An acidic protein surface with a few exposed hydrophobic side chains poses a double problem. A partner has to cover the nonpolar groups while giving the carboxylates around them either a polar contact or continued access to water. Bacterial acyl carrier protein presents such a surface, and the binder considered here is a helical minibinder of 90 residues.

Target sequence: MQAVISGQLNVDAAQVTPEAEFVKDLGADSLDIVELIMALEERFGIEIPDEQAEKIVNVGDVMRYIEKQLI

Starting binder sequence: SPERMRRTSLERLAARLAIYIMSIYRGLASEGANLEPVAREVGNIIAGKVAEVQAVLDAGADEAGERRAKEILRDMLHRALGLIEEQAAQ

In silico complex, binder last:
């Protein structure tokens, strides 16, 4: 998961912590976030509904959602 | 080829952003916002910007074409969501 995020956002993997906010800490804008969501859906074979995507603020939010979908 | 893969990825991104913008529109409307005054303009922005992206990709889906397409899509998001959010605040 961290590798997908760091690769998609062009950030050092060390910056991809559960507390890191996509906008504030990782420099993502709304386009970057939508593109990341598409990459995660493809990588994990899941769907992230827009209602859930709107609630995603930090890496931990994404991690928890994906883990829930894979159980 | 790299350009064909870029073209396909950018076309998917444009379509997904249009869906995302409309999902936000519908969410705010369902919460009671009166978005009817901006509905046509939002649709026109999305359609126009998607057409601009298509024209850029038709001219070439190299790295420069990709950058320009993403600039257009960022502008689409800014203008469409700006209208929706401003109208919802009224």
């Amino acid at each position: 998961m961290q590798a997908v995020i760091s690769g998609q956002l062009n950030v050092d993997a060390a910056q991809v912590t559960p507390e890191a906010e996509f906008v504030k800490d990782l420099g993502a804008d709304s386009l970057d976030i939508v593109e990341l969501i598409m990459a995660l859906e493809e990588r994990f074979g899941i769907e992230i509904p827009d209602e859930q995507a709107e609630k995603i603020v930090n890496v931990g939010d994404v991690m928890r959602y994906i883990e829930k979908q894979l159980i | 080829s790299p350009e064909r893969m870029r073209r396909t990825s950018l076309e998917r991104l444009a379509a997904r952003l249009a869906i995302y913008i409309m999902s936000i529109y519908r969410g705010l409307a369902s919460e009671g916002a009166n978005l009817e005054p901006v509905a046509r303009e939002v649709g026109n922005i999305i359609a126009g910007k998607v057409a601009e992206v298509q024209a850029v990709l038709d001219a070439g889906a190299d790295e420069a074409g990709e950058r320009r397409a993403k600039e257009i899509l960022r502008d689409m998001l800014h203008r469409a969501l700006g209208l929706i959010e401003e109208q919802a605040a009224q």

All structures and binding effects described here are computed estimates, which only experiment could confirm.

The starting binder meets the target with its first and third helices. From helix 1, Leu13 and Leu17 lie against target Leu31, Arg16 reaches target Met38 and Asp50, and Tyr20 and Ser23 also rest on Asp50. From helix 3, Lys70, Arg74 and Leu77 gather around target Leu31, with the basic side chains pairing with nearby carboxylates. Each design is made from, and compared with, the best sequence so far, called the working design.

The first design combines p.Leu17Gln in helix 1 with p.Lys70Glu in helix 3, and the prediction is reduced binding. Beforehand, Leu17 touches target Leu31 and Val34, while Lys70 lies along Leu31 and forms a salt bridge with target Glu35. The mutant cannot be placed reliably on the target. A glutamate facing Glu35 could well be repelled, but the effects of the two mutations cannot be separated, and neither is kept.

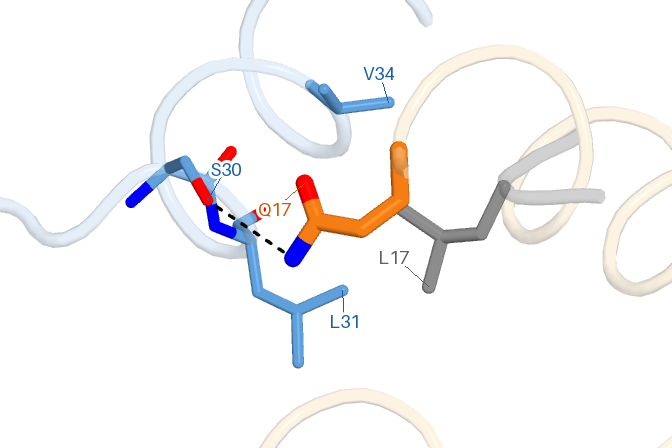
The p.Leu17Gln mutation beside target Ser30, Leu31 and Val34, with the old side chain in gray, the new one in orange and target residues in blue. Dashes in these pictures mark polar contacts in a single prediction; the discussion ignores those that don't recur across predictions.

Under p.Leu13Arg, predicted affinity for the target goes down. Leu13, in helix 1, covers target Leu31 and part of Glu35. An arginine might seem a natural partner for that glutamate, yet no dependable bound arrangement emerges. The likely inference is that compact nonpolar packing is worth more here than an added charge, and the leucine stays.

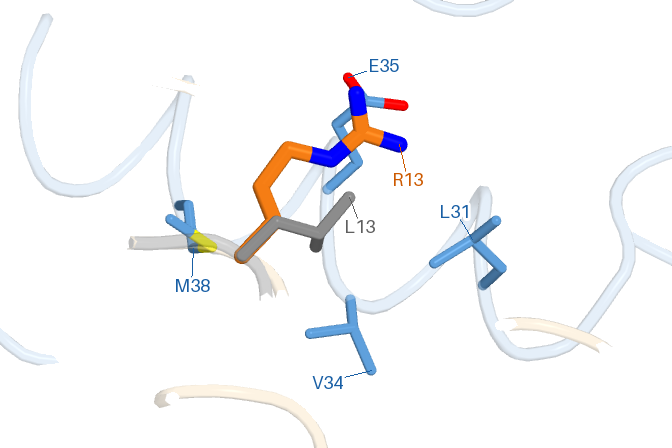
The p.Leu13Arg variant laid onto the earlier pose, with target Leu31, Val34, Glu35 and Met38.

Placed in the working design, p.Arg12Trp shifts computed binding unfavorably. Arg12 of helix 1 only grazes target Met38 and Glu42, and the tryptophan variant has no well-defined position on the target. Such marginal contacts do not explain the loss. The starting sequence remains the working design.

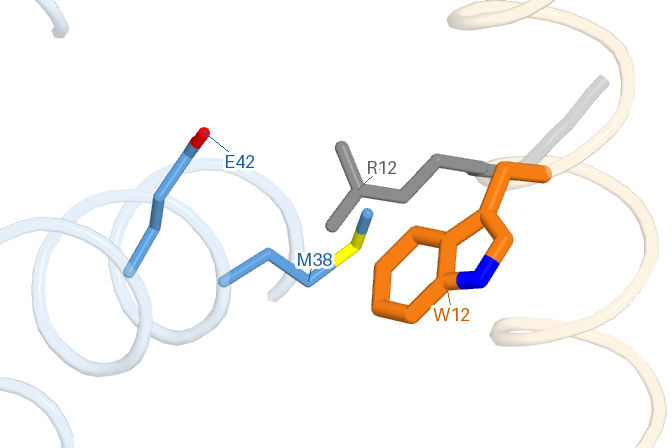
The p.Arg12Trp mutation near target Met38 and Glu42.

Relative to the working design, p.Leu17Ser makes a far better predicted binder. Where leucine presses against target Leu31 and Val34, serine scarcely reaches them. The gains appear next door: binder Arg16 now lies against target Val34, forms a salt bridge with Glu41 and donates a hydrogen bond to the backbone of Ile48. A small residue at position 17 probably lets helix 1 settle into a better fit, which shows how a plausible hydrophobic contact can cost more than it contributes. The mutation is carried forward.

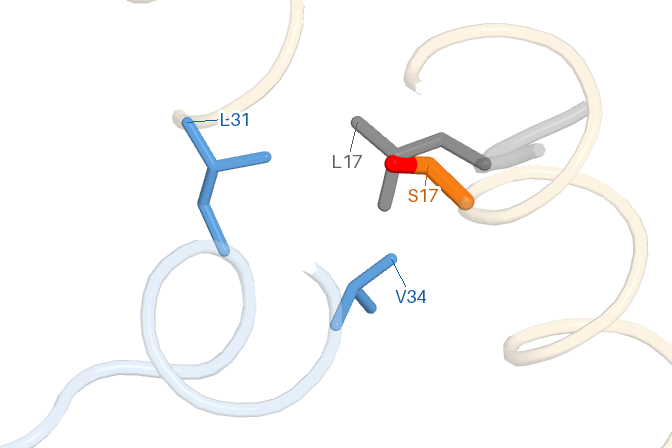
The p.Leu17Ser mutation opposite target Leu31 and Val34.

For p.Tyr20Leu, one turn along helix 1, the prediction is essentially no effect on binding. In the working design the tyrosine now sits against target Ile33 and Val34. Leucine contacts target Ala53 and Glu54 instead, and binder Ser23 loses its hydrogen bond to the backbone of target Asp50. One set of contacts appears to compensate for the other, and Tyr20 is retained.

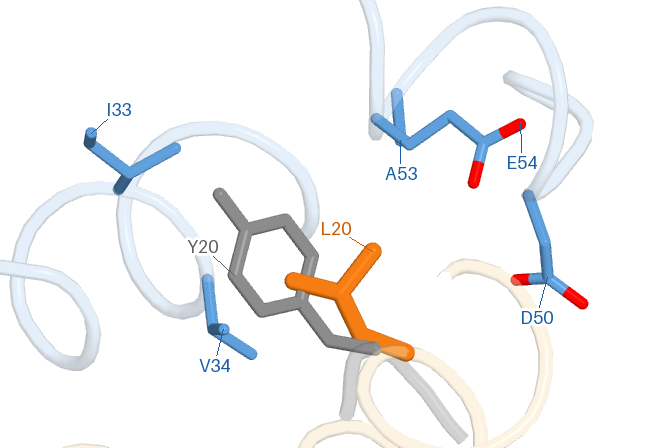
The p.Tyr20Leu mutation among target Ile33, Val34, Asp50, Ala53 and Glu54.

With p.Arg26Gln, modelled affinity holds steady. Arg26 of helix 1 forms a salt bridge with target Asp50, whereas glutamine finds no lasting partner. An ion pair can be worth little once the cost of displacing water and ordering a long side chain is paid, which may be the case here. The mutation is not adopted.

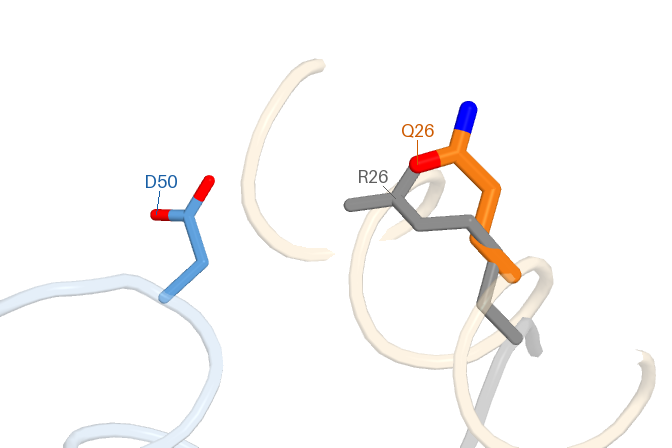
The p.Arg26Gln mutation and target Asp50.

Introduced together, p.Ile19Tyr and p.Lys70His move predicted binding in the unfavorable direction. In helix 1, tyrosine leans on target Asp50, which isoleucine only brushes. In helix 3, histidine keeps the contact with target Leu31 but replaces the salt bridge to Glu35 with a hydrogen bond. Binder Ser23 also loses its bond to the Asp50 backbone. Crowding at the aspartate, loss of charge pairing or both could be responsible, and the pair is set aside.

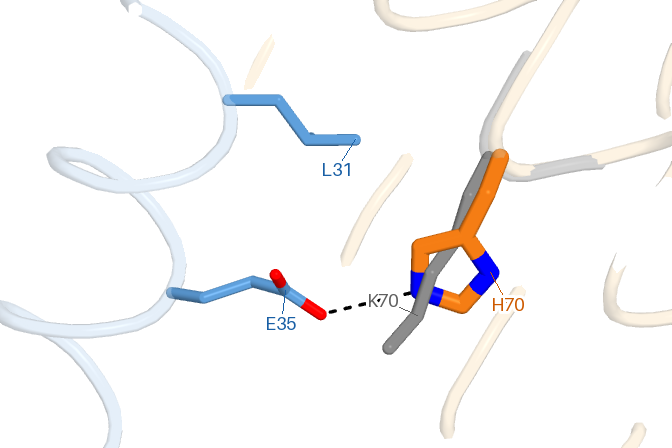
The p.Lys70His mutation beside target Leu31 and Glu35.

Compared with the working design, a binder carrying p.Ile24Leu and p.Gly27Arg is predicted to be better. Both sites lie in the later part of helix 1. Position 24 makes only glancing contact with target Glu54 as either residue. Arg27, unlike glycine, extends along target Glu54 and Lys55 and forms a salt bridge with the glutamate, while binder Tyr20 gains contact with target Ala53. The contacts point toward the arginine, although this design alone cannot divide the credit. Both mutations enter the working design.

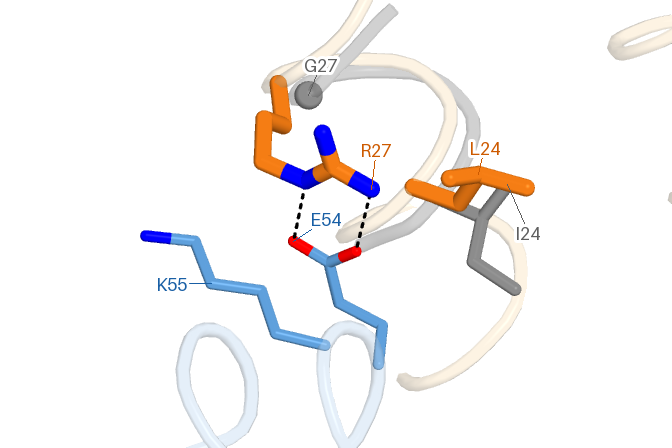
The p.Gly27Arg and p.Ile24Leu mutations with target Glu54 and Lys55.

The next design carries p.Tyr20Phe, and the computed verdict is unchanged binding. Either ring rests on target Val34, Ala53 and Glu54, so the hydroxyl seems dispensable. Together with the leucine variant, this suggests that position 20 supplies nonpolar bulk without strict demands on shape. The tyrosine stays.

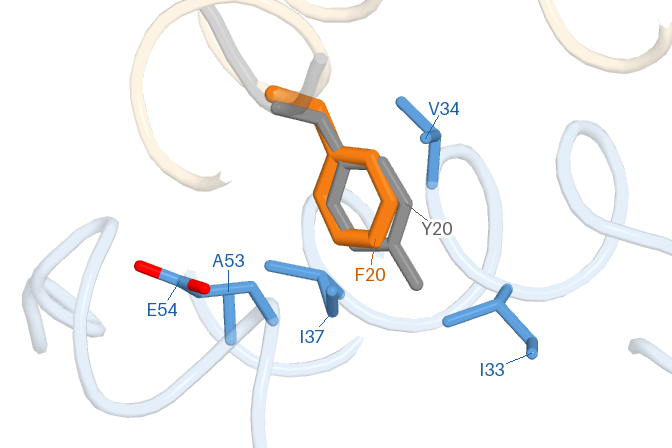
The p.Tyr20Phe mutation among target Ile33, Val34, Ile37, Ala53 and Glu54.

Under p.Ser17Arg, expected affinity falls sharply. Serine lies just within reach of target Leu31 and Val34, and with arginine in its place no trustworthy complex is obtained. A long, charged side chain probably has neither room nor a suitable partner against this hydrophobic patch, in keeping with the advantage of serine over leucine. Ser17 is kept.

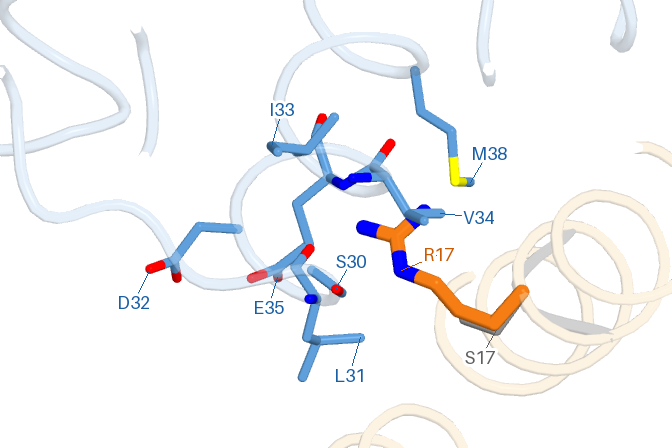
The p.Ser17Arg variant laid onto the earlier pose, with target Ser30 through Glu35 and Met38.

In the working design, p.Ser23Gly leaves predicted binding about where it was. Ser23 of helix 1 sits against target Asp50 and hydrogen bonds to its backbone, while glycine merely skims Asp50, Glu51 and Glu54. Binder Arg16 loses its salt bridge to Asp50, but binder Arg26 pairs with Asp50 and Glu51, and Tyr20 reaches target Ile37. The rearrangement seems to balance out, and the serine is retained.

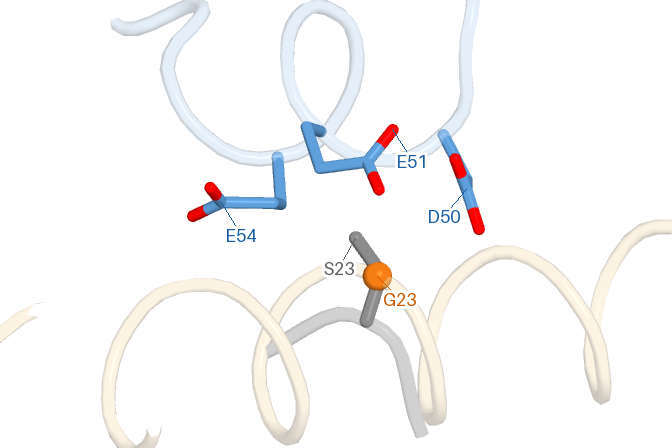
The p.Ser23Gly mutation near target Asp50, Glu51 and Glu54.

Relative to the working design, p.Lys70Arg gives an equivalent binder in the prediction. Both side chains lie across target Leu31 and form a salt bridge with Glu35. An aliphatic stem ending in a positive charge appears to serve this helix 3 position in either form, and Lys70 remains.

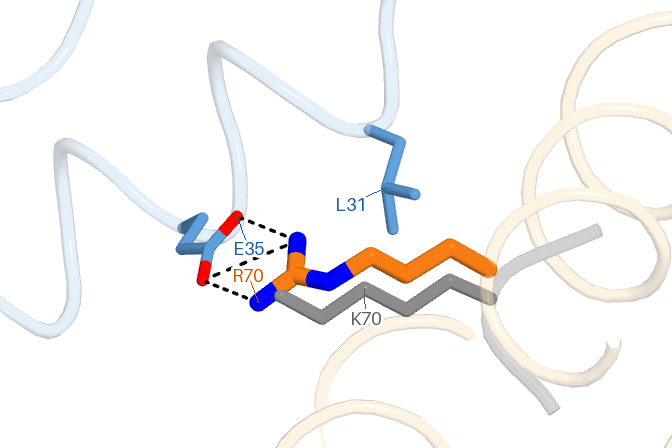
The p.Lys70Arg mutation beside target Leu31 and Glu35.

For p.Ser23Lys, the prediction is greatly reduced binding. Lysine stays against target Asp50 and even forms a salt bridge with it, but the backbone hydrogen bond disappears, and binder Tyr20 loses contact with target Ala53. Glycine also lacks that hydrogen bond and is tolerated, so bulk is the more likely cause: lysine may hold the helix away where it needs to approach closely. The mutation is dropped.

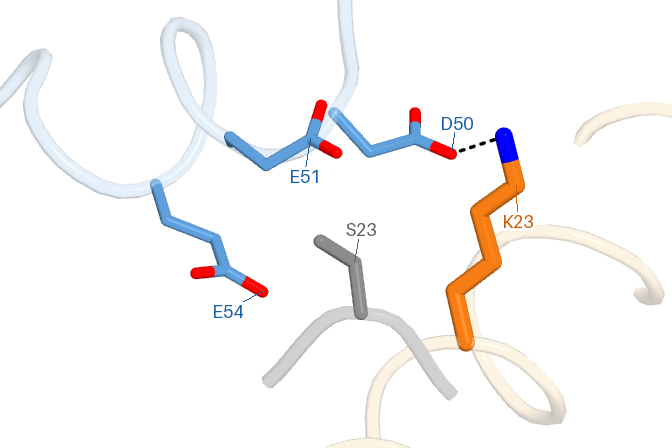
The p.Ser23Lys mutation with target Asp50, Glu51 and Glu54.

With p.Arg27Lys, computed affinity declines. Lysine still touches target Glu54 but lacks the arginine's salt bridge to it and its contact with target Lys55. Binder Tyr20 again parts from target Ala53. Since the charge is conserved, the reach and hydrogen bonding geometry of the guanidinium group probably make the difference. Arg27 is kept.

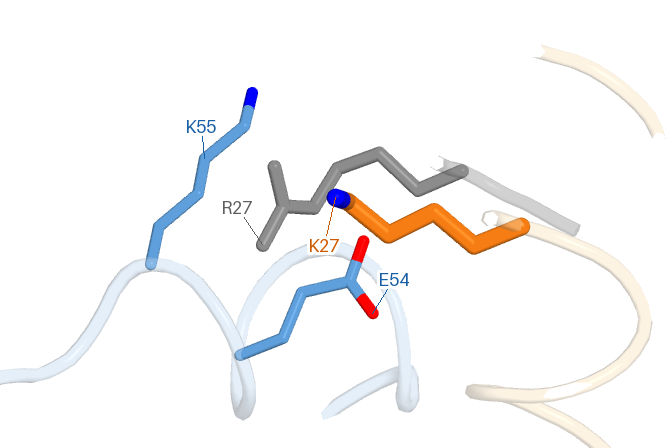
The p.Arg27Lys mutation beside target Glu54 and Lys55.

Placed at the same position, p.Arg27Trp shifts predicted binding strongly for the worse. Tryptophan gives up target Glu54 and only brushes Lys55. The disturbance spreads along helix 1, where Leu13 loses target Val34, Arg16 loses its bond to the backbone of target Ile48, and Tyr20 exchanges target Ala53 for Ile37. Size alone seems no substitute for arginine, which may help to seat the whole helix. The working design is unchanged.

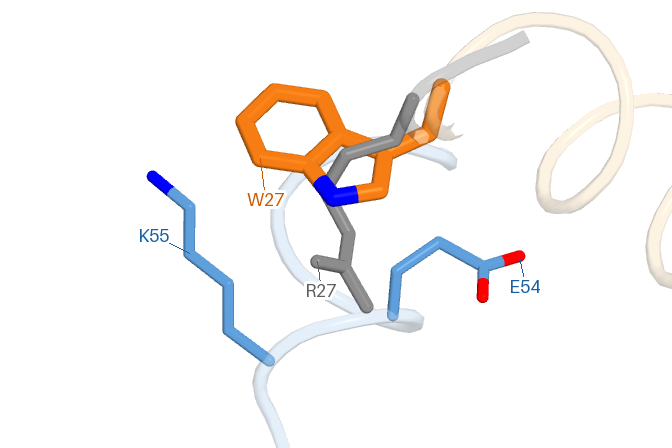
The p.Arg27Trp mutation beside target Glu54 and Lys55.

Against the working design, p.Leu73Gln with p.Leu77Met makes a poorer predicted binder. These helix 3 positions keep their partners, target Leu31 for residue 73 and target Ser30 and Leu31 for residue 77, so the contacts alone do not account for the result. A polar amide may cover Leu31 less well, or flexible methionine may cost more to order. Both leucines are retained.

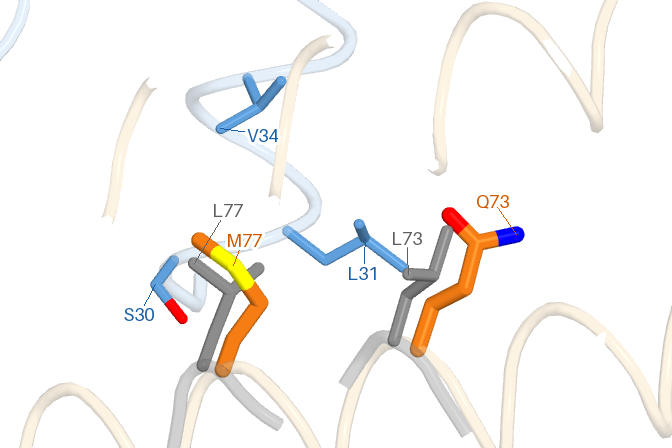
The p.Leu77Met and p.Leu73Gln mutations around target Ser30, Leu31 and Val34.

Another design joins p.Arg16Tyr to p.Ile19Lys, and the computed verdict is weaker binding. Tyr16 keeps target Met38 and hydrogen bonds to Glu41, but forfeits the arginine's contact with Val34, its salt bridges to Glu41 and Asp50, and its bond to the Ile48 backbone. Lys19 adds a salt bridge to target Asp50, on which Ile19 simply rests. The new ion pair may fail to repay the lost network, or the lysine may itself be a burden. Neither mutation is kept.

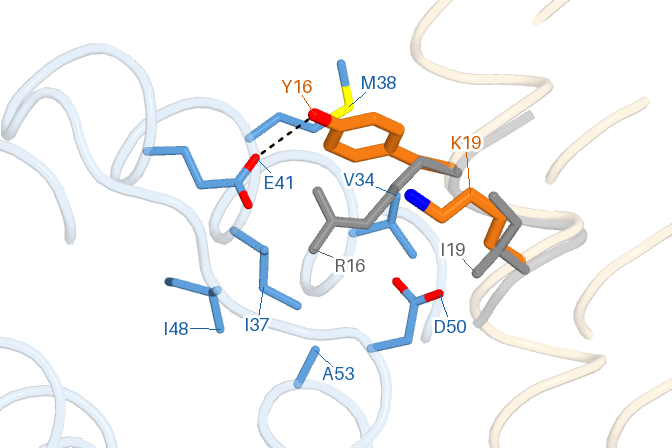
The p.Arg16Tyr and p.Ile19Lys mutations with target Val34, Ile37, Met38, Glu41, Ile48, Asp50 and Ala53.

Under p.Ile19Ser, predicted affinity rises greatly. Isoleucine sets a branched hydrocarbon against target Asp50, whereas serine offers it a hydrogen bond. Binder Ser23 also gains a hydrogen bond to the backbone of target Glu51. A small hydroxyl side chain plausibly replaces some of the water that the aspartate loses on binding and lets the helix lie closer. The mutation is carried forward.

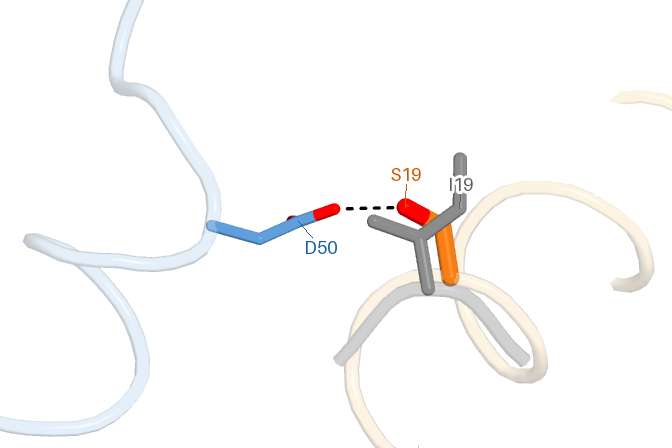
The p.Ile19Ser mutation and target Asp50.

This design is the best of the series. It carries p.Leu17Ser, p.Ile19Ser, p.Ile24Leu and p.Gly27Arg, has a confidently modelled interface, and is predicted to bind far better than the starting sequence.

Final binder sequence: SPERMRRTSLERLAARSASYIMSLYRRLASEGANLEPVAREVGNIIAGKVAEVQAVLDAGADEAGERRAKEILRDMLHRALGLIEEQAAQ

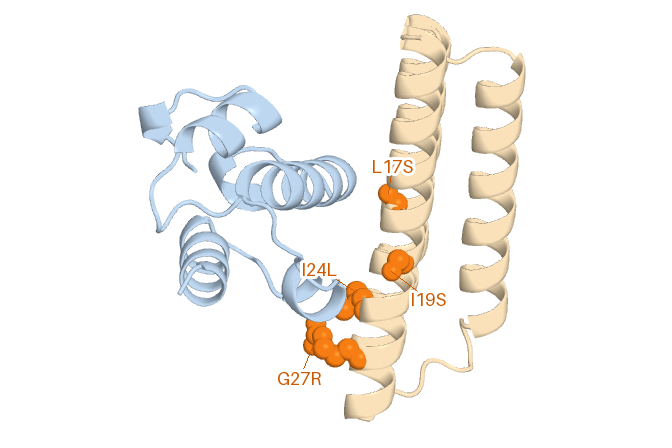
The whole final complex, with the target in pale blue, the binder in pale orange and the side chains that differ from the start as orange spheres.

The predictions favor a binder that surrounds target Leu31 with nonpolar surface and meets the neighboring carboxylates with positive charge. Binder Leu13, Leu73 and Leu77 provide the cover, lysine or arginine at position 70 pairs with target Glu35, and Arg74, which is never varied, pairs with target Asp29 and Asp32. Along helix 1, Arg16 links the target's Val34 and Met38 to its Glu41, Ile48 and Asp50, an aromatic residue or leucine serves at position 20, and Arg27 engages target Glu54 better than lysine or tryptophan does.

Between these larger side chains, the predictions favor small ones: serine at binder positions 17 and 19, and serine or glycine at 23. They disfavor bulk at 17 and 23, isoleucine at 19, arginine at 13 and tryptophan at 12. Acidic as this target is, added positive charge is expected to help only where the side chain carrying it has room to fit.